# Mutating a minibinder against a heptosyltransferase

The target was a heptosyltransferase from Gammaproteobacteria.

Target sequence: MDTYDIDLRAYTKRRPHNSFPYRPSYIHMIEMAEEQMNHKLPINQPQIFLNEEEDLWAKKEIEKFPYPLIWIQSTSTSSNRLWPDNYWKELKHTFLGIYSFIDLSIAGYSLRESLAIAKHSFSGICLDSFMVHGAAAVNAKNTLVLLGSSRPECVTYPGQYIFYKESICDLQPCGMHGYFNGCEQKHEHLFHKQNCIHLSPTCMSSISVGDVIKVINSLPNNNLSNTTKNQYDYTC

Starting binder sequence: MSLIEFIKNSSDEEEIAIKIRGFGLYTFIVATLIANALDSKSPINSELKKETIKQGFEVARLEFDEKKEEATIILKNKNL

Predicted starting complex, target first:
Amino acid sequence: MDTYDIDLRAYTKRRPHNSFPYRPSYIHMIEMAEEQMNHKLPINQPQIFLNEEEDLWAKKEIEKFPYPLIWIQSTSTSSNRLWPDNYWKELKHTFLGIYSFIDLSIAGYSLRESLAIAKHSFSGICLDSFMVHGAAAVNAKNTLVLLGSSRPECVTYPGQYIFYKESICDLQPCGMHGYFNGCEQKHEHLFHKQNCIHLSPTCMSSISVGDVIKVINSLPNNNLSNTTKNQYDYTC
Amino acid sequence: MSLIEFIKNSSDEEEIAIKIRGFGLYTFIVATLIANALDSKSPINSELKKETIKQGFEVARLEFDEKKEEATIILKNKNL
Repeated sequence: MDTYDIDLRAYTKRRPHNSFPYRPSYIHMIEMAEEQMNHKLPINQPQIFLNEEEDLWAKKEIEKFPYPLIWIQSTSTSSNRLWPDNYWKELKHTFLGIYSFIDLSIAGYSLRESLAIAKHSFSGICLDSFMVHGAAAVNAKNTLVLLGSSRPECVTYPGQYIFYKESICDLQPCGMHGYFNGCEQKHEHLFHKQNCIHLSPTCMSSISVGDVIKVINSLPNNNLSNTTKNQYDYTC
Repeated sequence: MSLIEFIKNSSDEEEIAIKIRGFGLYTFIVATLIANALDSKSPINSELKKETIKQGFEVARLEFDEKKEEATIILKNKNL
């Protein structure tokens, strides 16, 4: 037999999204894997090692853009985590002729290609979705993270620029995307049918394009790219 | 069966896999941490890496099927 199986799909039944004290969600999943493997892991930031060929490919791909590249991940598997489409359009319009943008959600790159592009980009903007973790794993520069339904402590990594507005919604941090069929959480029936109980996620729309523009304008140039701001003063 | 026992029992295999099923992004995170614990190129010291090397395996790749929300770590046997 050639396969060892690890199954994390019961994760949400173990940790309600609002369990105290708040701690990184990946730590809970690591503990579940450790139980199944009967072996401890170091609890660290994810690391993904790209090879020289992948790095070279990404550098060449980025050179096709006329301005410093900002990657974005504009989609998620649940609507409660989305930033409005017209906000993305306004942001890109504001920076015409200053930055180039690539939306990794629709560009058609493989996972490793997206990670390689992110690694070599000037900056990136993501949601509570894959690329917040992928960017951390490849040490991508100047990663902006837009959050509404999840507390920053649960989903972000040191050095990322965090956008999170407290007290916008009475249910915040609702974690509605974490409730699935067979989950014992009281919101289970709402989540698998509806991702947000409002018409749209006001926690996300409360993050203005102006908020994001200000941070982009403050980013260090490539020569200072190893400097990142700690966002703990932002509503933690 | 523990993952160490699986690796010990697999020395005759040219290729083995560790498959992680979960929820998209967190599945990938956990898979990368496991891969780092197995990978000779990683600076992480662990009994998993020690056993992987002893049996002649190396981490060849980490794959992620976004639709299935599954990650697969592929180990190849250098001795075969």

All structures and binding outcomes here were computed, not measured, and may be mistaken.

## Round 1: L3Q/F6R

L3Q/F6R ranked worse than the starting binder, which remained the parent sequence. In the binder's first helix, L3 had rested against target Y4 and M37, and F6 against target D2, T3 and Y4. R6 formed a salt bridge with target D5, but Q3 only grazed the target and the binder shifted. The new charge pair probably could not repay the lost hydrophobic contact.

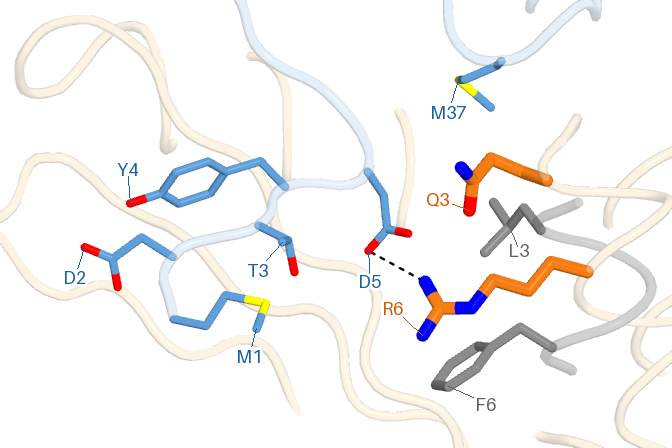
L3Q/F6R near target Y4, D5 and M37, with old side chains in gray, new ones in orange and target residues in blue. In every panel, a dashed line is a polar contact in that particular model; the text counts only contacts that most of the models share.

## Round 2: I4G/F23Y

I4G/F23Y was predicted to bind more weakly and was dropped. Glycine gave up most of the first helix's contact between binder I4 and target H39. Loop residue Y23 gained hydrogen bonds to target T12 and the R9 backbone, but lost phenylalanine's contact with target M29. Either loss may have mattered, as may glycine's tendency to destabilize helices.

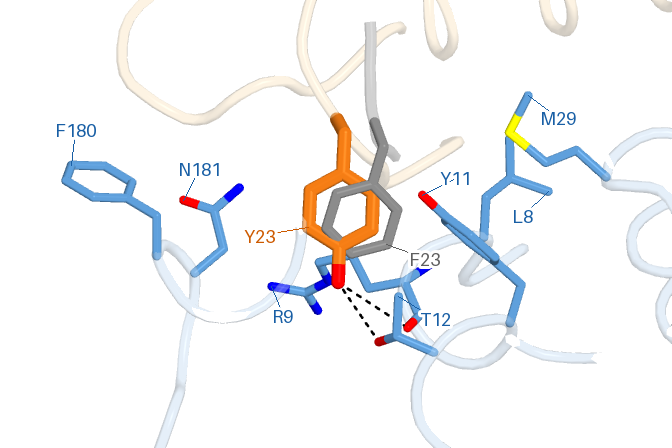
F23Y beside target R9, Y11, T12 and M29.

## Round 3: M1Y/L48T

M1Y/L48T ranked far worse and was discarded. Binder M1 had hydrogen-bonded to target Y4, whereas Y1 found no lasting partner. In the third helix, L48 had touched target H39, while the shorter T48 only brushed target I43. The binder moved and its L3 lost hold of target Y4, suggesting that the disruption spread beyond the mutated sites.

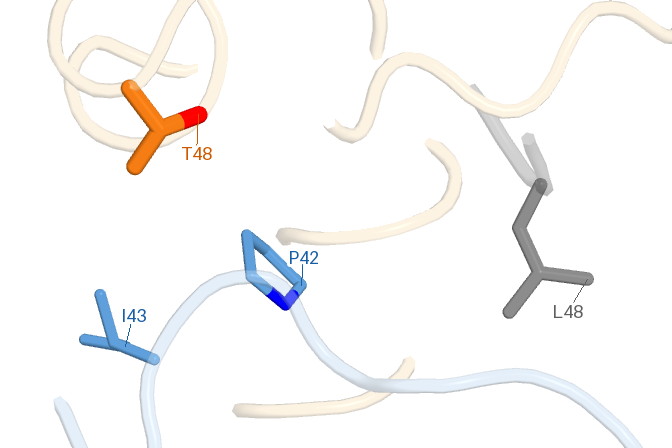
L48T near target P42 and I43, with the old binder overlaid on the new pose.

## Round 4: I4L/G22E

The parent sequence stayed in place after I4L/G22E ranked worse. Binder L4 scarcely reached target H39, which isoleucine had contacted. Loop residue E22 leaned against target L8 and R9 more than glycine had, but formed no salt bridge. Meanwhile, binder R21 and F23 lost contacts with target R9 and M29, respectively, so replacing the flexible glycine may have disturbed the loop.

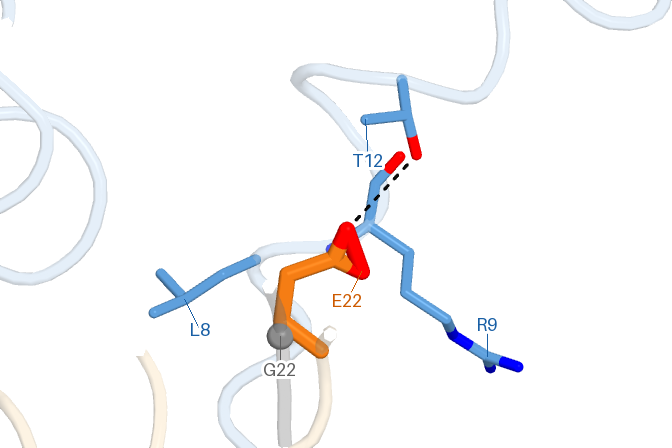
G22E beside target L8, R9 and T12.

## Round 5: F28Y

F28Y was predicted to bind more tightly and became the parent sequence. In the binder's second helix, F28 had lain against target I48, L111 and F130. Tyrosine lost the F130 contact but kept the other two and added a hydrogen bond to target R112. It appeared to suit a hydrophobic patch with a polar partner at its edge.

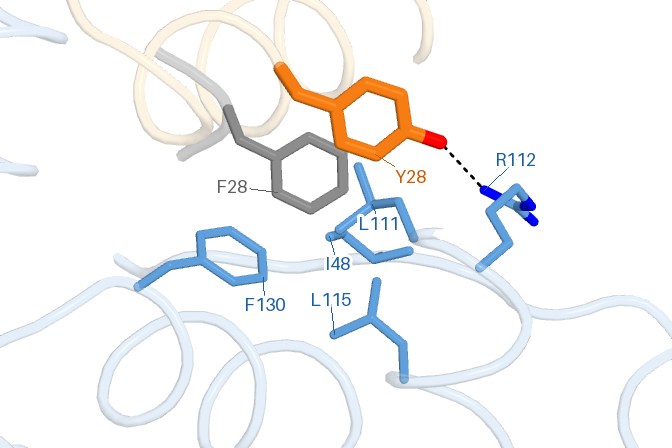
F28Y among target I48, L111, R112 and F130.

## Round 6: K19R/L25V

K19R/L25V ranked worse and was not kept. In the binder's first strand, R19 preserved lysine's backbone hydrogen bonds to target Y4 and I6 and added a salt bridge to target D5. In the second helix, L25 had touched target L111 and F130, but the smaller valine reached only F130. That loss may have outweighed the salt bridge, though neither mutation was tested alone.

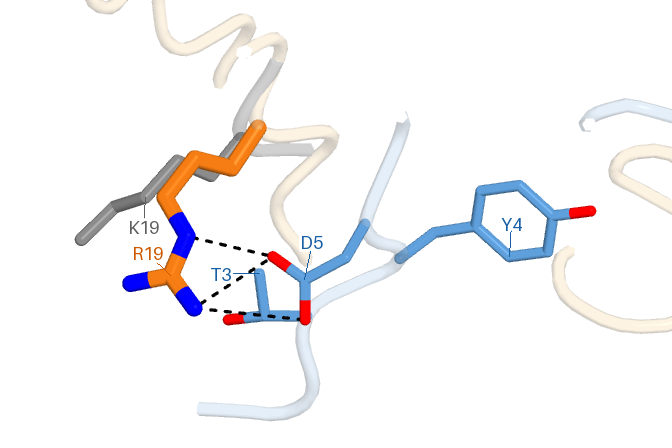
K19R alongside target T3, Y4 and D5.

## Round 7: I20Q

Weaker binding was predicted for I20Q, so isoleucine stayed. From the binder's first strand, I20 had contacted target I6 and L8, while glutamine retained only I6. A polar amide was probably a poor match for these aliphatic neighbors, and glutamine also favors strands less than isoleucine does.

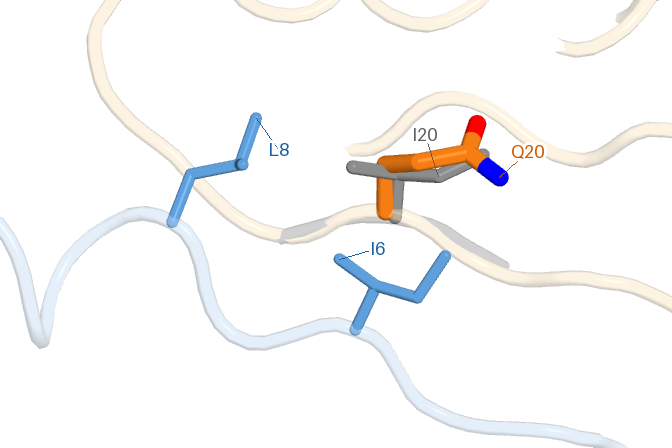
I20Q next to target I6 and L8.

## Round 8: S10N/L33T

S10N/L33T ranked better, and both mutations joined F28Y in the parent sequence. Position 10, in the binder's first helix, only skimmed target D2 with either side chain. In the second helix, L33 had contacted target Y26 and I30. Threonine kept I30, reached target I43 and hydrogen-bonded to target Y26. Its combination of methyl and hydroxyl groups offered a plausible explanation, although the two mutations were never separated.

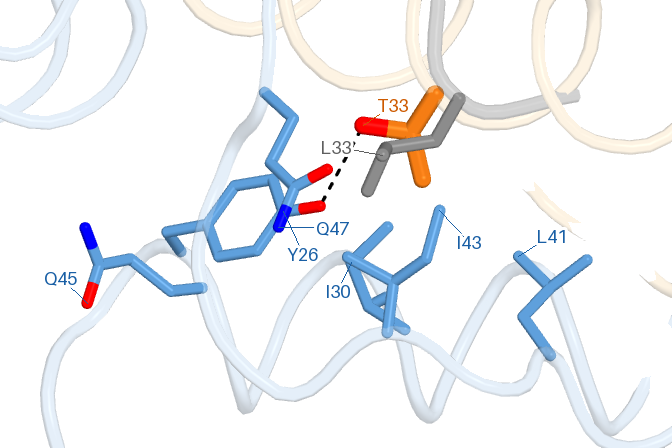
L33T near target Y26, I30 and I43.

## Round 9: P43M

P43M ranked about the same, and the parent sequence kept its proline. This binder loop residue had touched target F49. Methionine made no steady contact, and neighboring binder I44 lost F49 too, which suggested that these loop contacts contributed little.

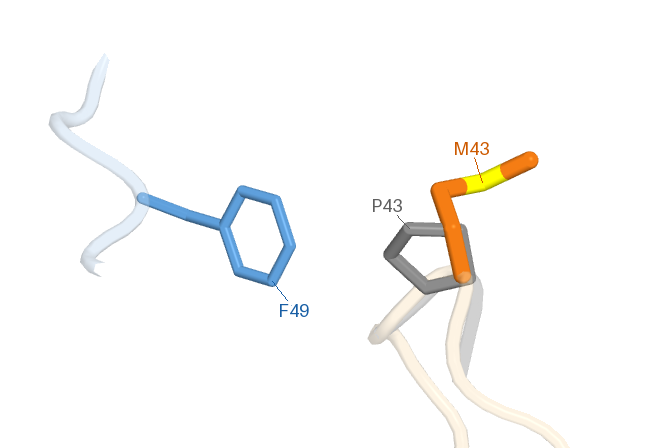
P43M near target F49.

## Round 10: Y28F

The reversal Y28F ranked far worse, so tyrosine was retained. Without the hydroxyl, binder residue 28 lost its hydrogen bond to target R112 and its contact with target I48, keeping only L111. The hydrogen bonds from binder Y26 to target H133 and from binder T33 to target Y26 also disappeared. Together with round 5, this suggested that the hydroxyl helped seat the second helix.

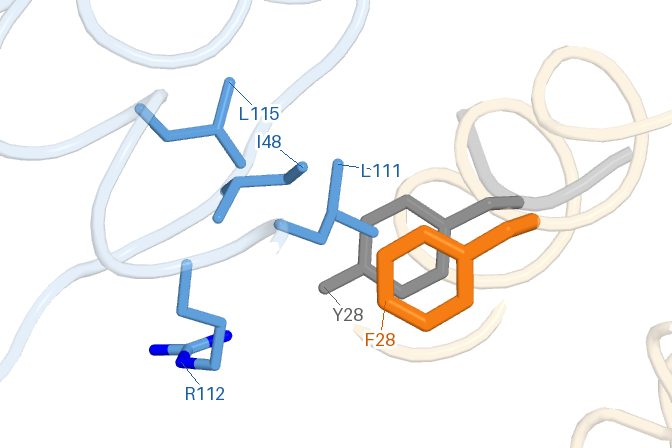
Y28F among target I48, L111 and R112.

## Round 11: Y28W/I34E

Y28W/I34E was predicted to bind more weakly and was set aside. Binder W28 covered more of the target, adding L115 and F130, but made no hydrogen bond to R112. Farther along the second helix, E34 still touched target M37, now placing a charge beside a nonpolar side chain. Either change could have been costly; the ring's broader contact did not rescue the pair.

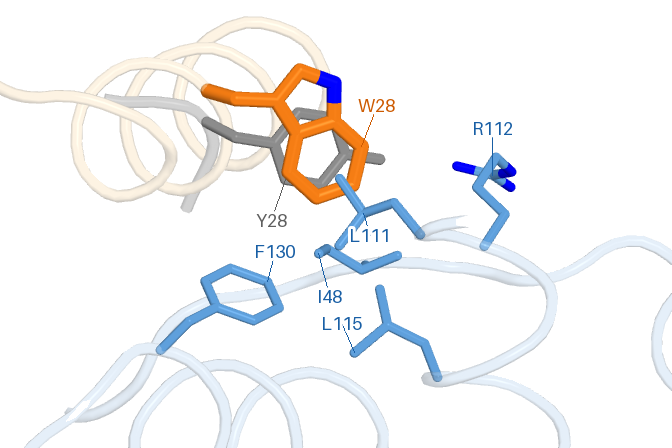
Y28W among target I48, L111, R112, L115 and F130.

## Round 12: F23L/L25F

With F23L/L25F the design ranked better, and it became the parent sequence. Binder F23 had contacted target R9 and T12, whereas leucine contacted T12 and M29. At the start of the second helix, F25 touched target L111 and F130, just as leucine had. A smaller loop residue and a larger helix residue may have fitted better together, but the contacts did not reveal their separate shares.

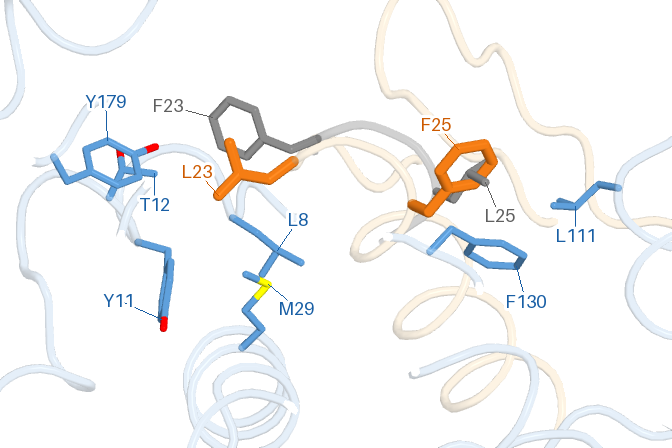
F23L/L25F near target T12, M29, L111 and F130.

## Round 13: L23F/N79D

L23F/N79D ranked far worse and was rejected. Binder L23 had sat against target T12 and M29, while N79, near the binder's C terminus, had no regular target partner. The variant could not be placed on the target with confidence, so no new contacts could explain the result.

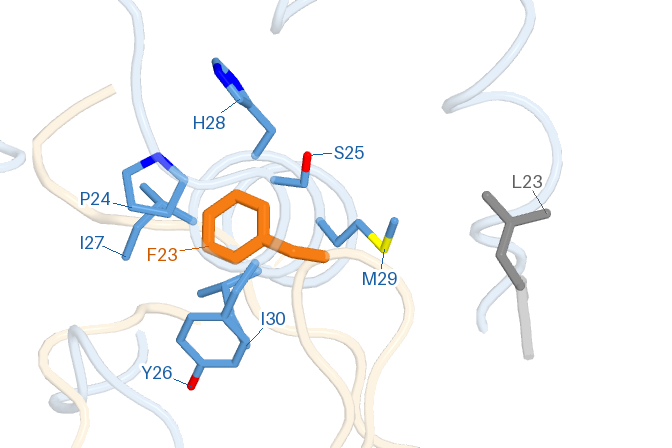
L23F with the variant overlaid on the earlier design's pose, showing target residues P24 through I30.

## Round 14: I18V

I18V left the ranking essentially unchanged and was not adopted. Both side chains contacted target Y4 from the binder's first strand. Valine shares isoleucine's branched, strand-favoring shape, and the missing carbon seemed to matter little.

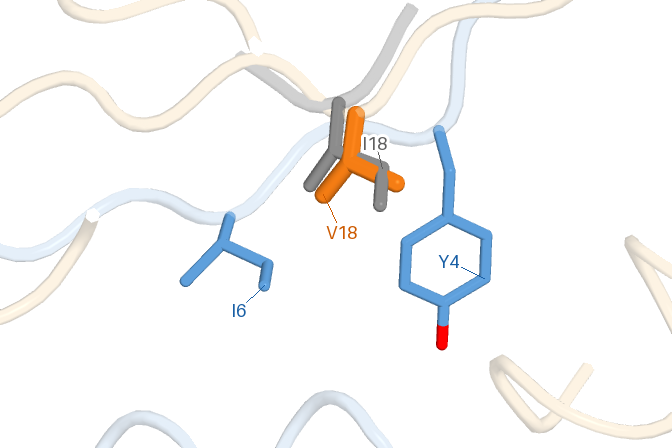
I18V beside target Y4 and I6.

## Round 15: Y26M

Predicted binding was about the same with Y26M, and the parent sequence stood. In the second helix, binder Y26 had touched target S25, M29 and H133 and hydrogen-bonded to H133. Methionine lost that bond but contacted target Y26, M29 and H133. Unlike position 28, this site appeared able to do without a hydroxyl.

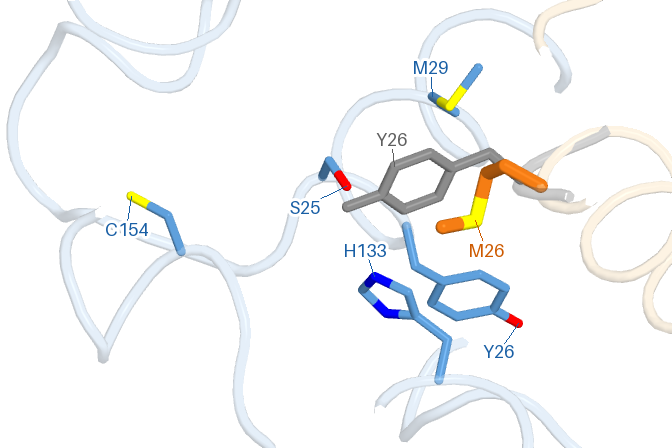
Y26M among target S25, Y26, M29 and H133.

## Round 16: K19R/L23F

K19R/L23F ranked far worse and was not carried forward. Binder K19 had paired through its backbone with target Y4 and I6, and L23 had touched target T12 and M29, but the variant had no reliable placement. L23F was shared with round 13, making it the likelier cause, though it was never tested alone. Because earlier parent sequences had accommodated F23 alongside L25, phenylalanine may have been troublesome specifically alongside F25.

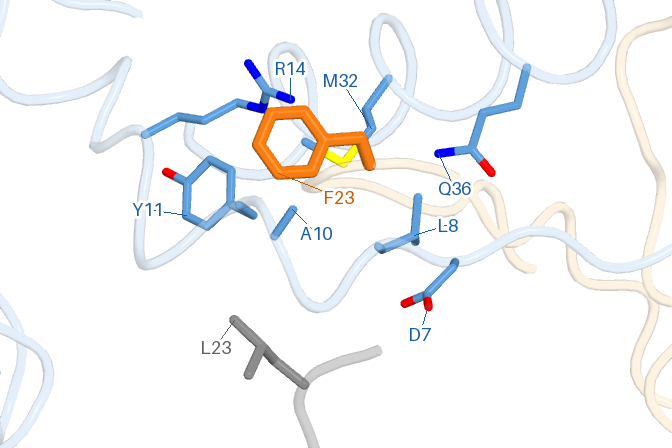
L23F with the variant overlaid on the earlier design's pose, showing target L8, Y11, R14 and M32.

## The final design: S10N/F23L/L25F/F28Y/L33T

The best design was the one from round 12. It ranked far better than the starting binder, and its interface was predicted with confidence.

Final binder sequence: MSLIEFIKNNSDEEEIAIKIRGLGFYTYIVATTIANALDSKSPINSELKKETIKQGFEVARLEFDEKKEEATIILKNKNL

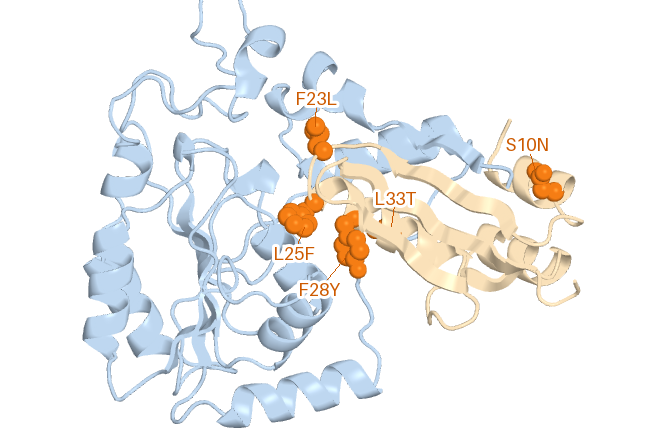
The final complex, with the target in pale blue, the binder in pale orange and side chains that differ from the start as orange spheres.

## What the predictions favored against this target

The modelled interface rested on strand pairing and a helix. Binder residues 17 to 21 hydrogen-bonded through their backbones to target D2, Y4, I6 and L8. Here the predictions favored a hydrophobic residue at binder position 20 and accepted isoleucine or valine at 18. Nearby, the best design kept nonpolar L3, I4, F6 and L48 against target Y4, M37 and H39.

In the binder's second helix, the clearest preference was for tyrosine at 28, with its ring against target I48 and L111 and a hydrogen bond to R112. The predictions also favored L23 paired with F25, facing target M29, L111 and F130, and T33 beside target Y26, introduced together with N10. Binder positions 26 and 43 tolerated methionine.

The predictions argued against removing the hydroxyl at binder position 28, placing glutamine at 20, or combining F23 with F25. Variants that gained a salt bridge to target D5 while giving up hydrophobic contact also ranked worse, so added polar bonds appeared most useful where the surrounding nonpolar fit was largely preserved.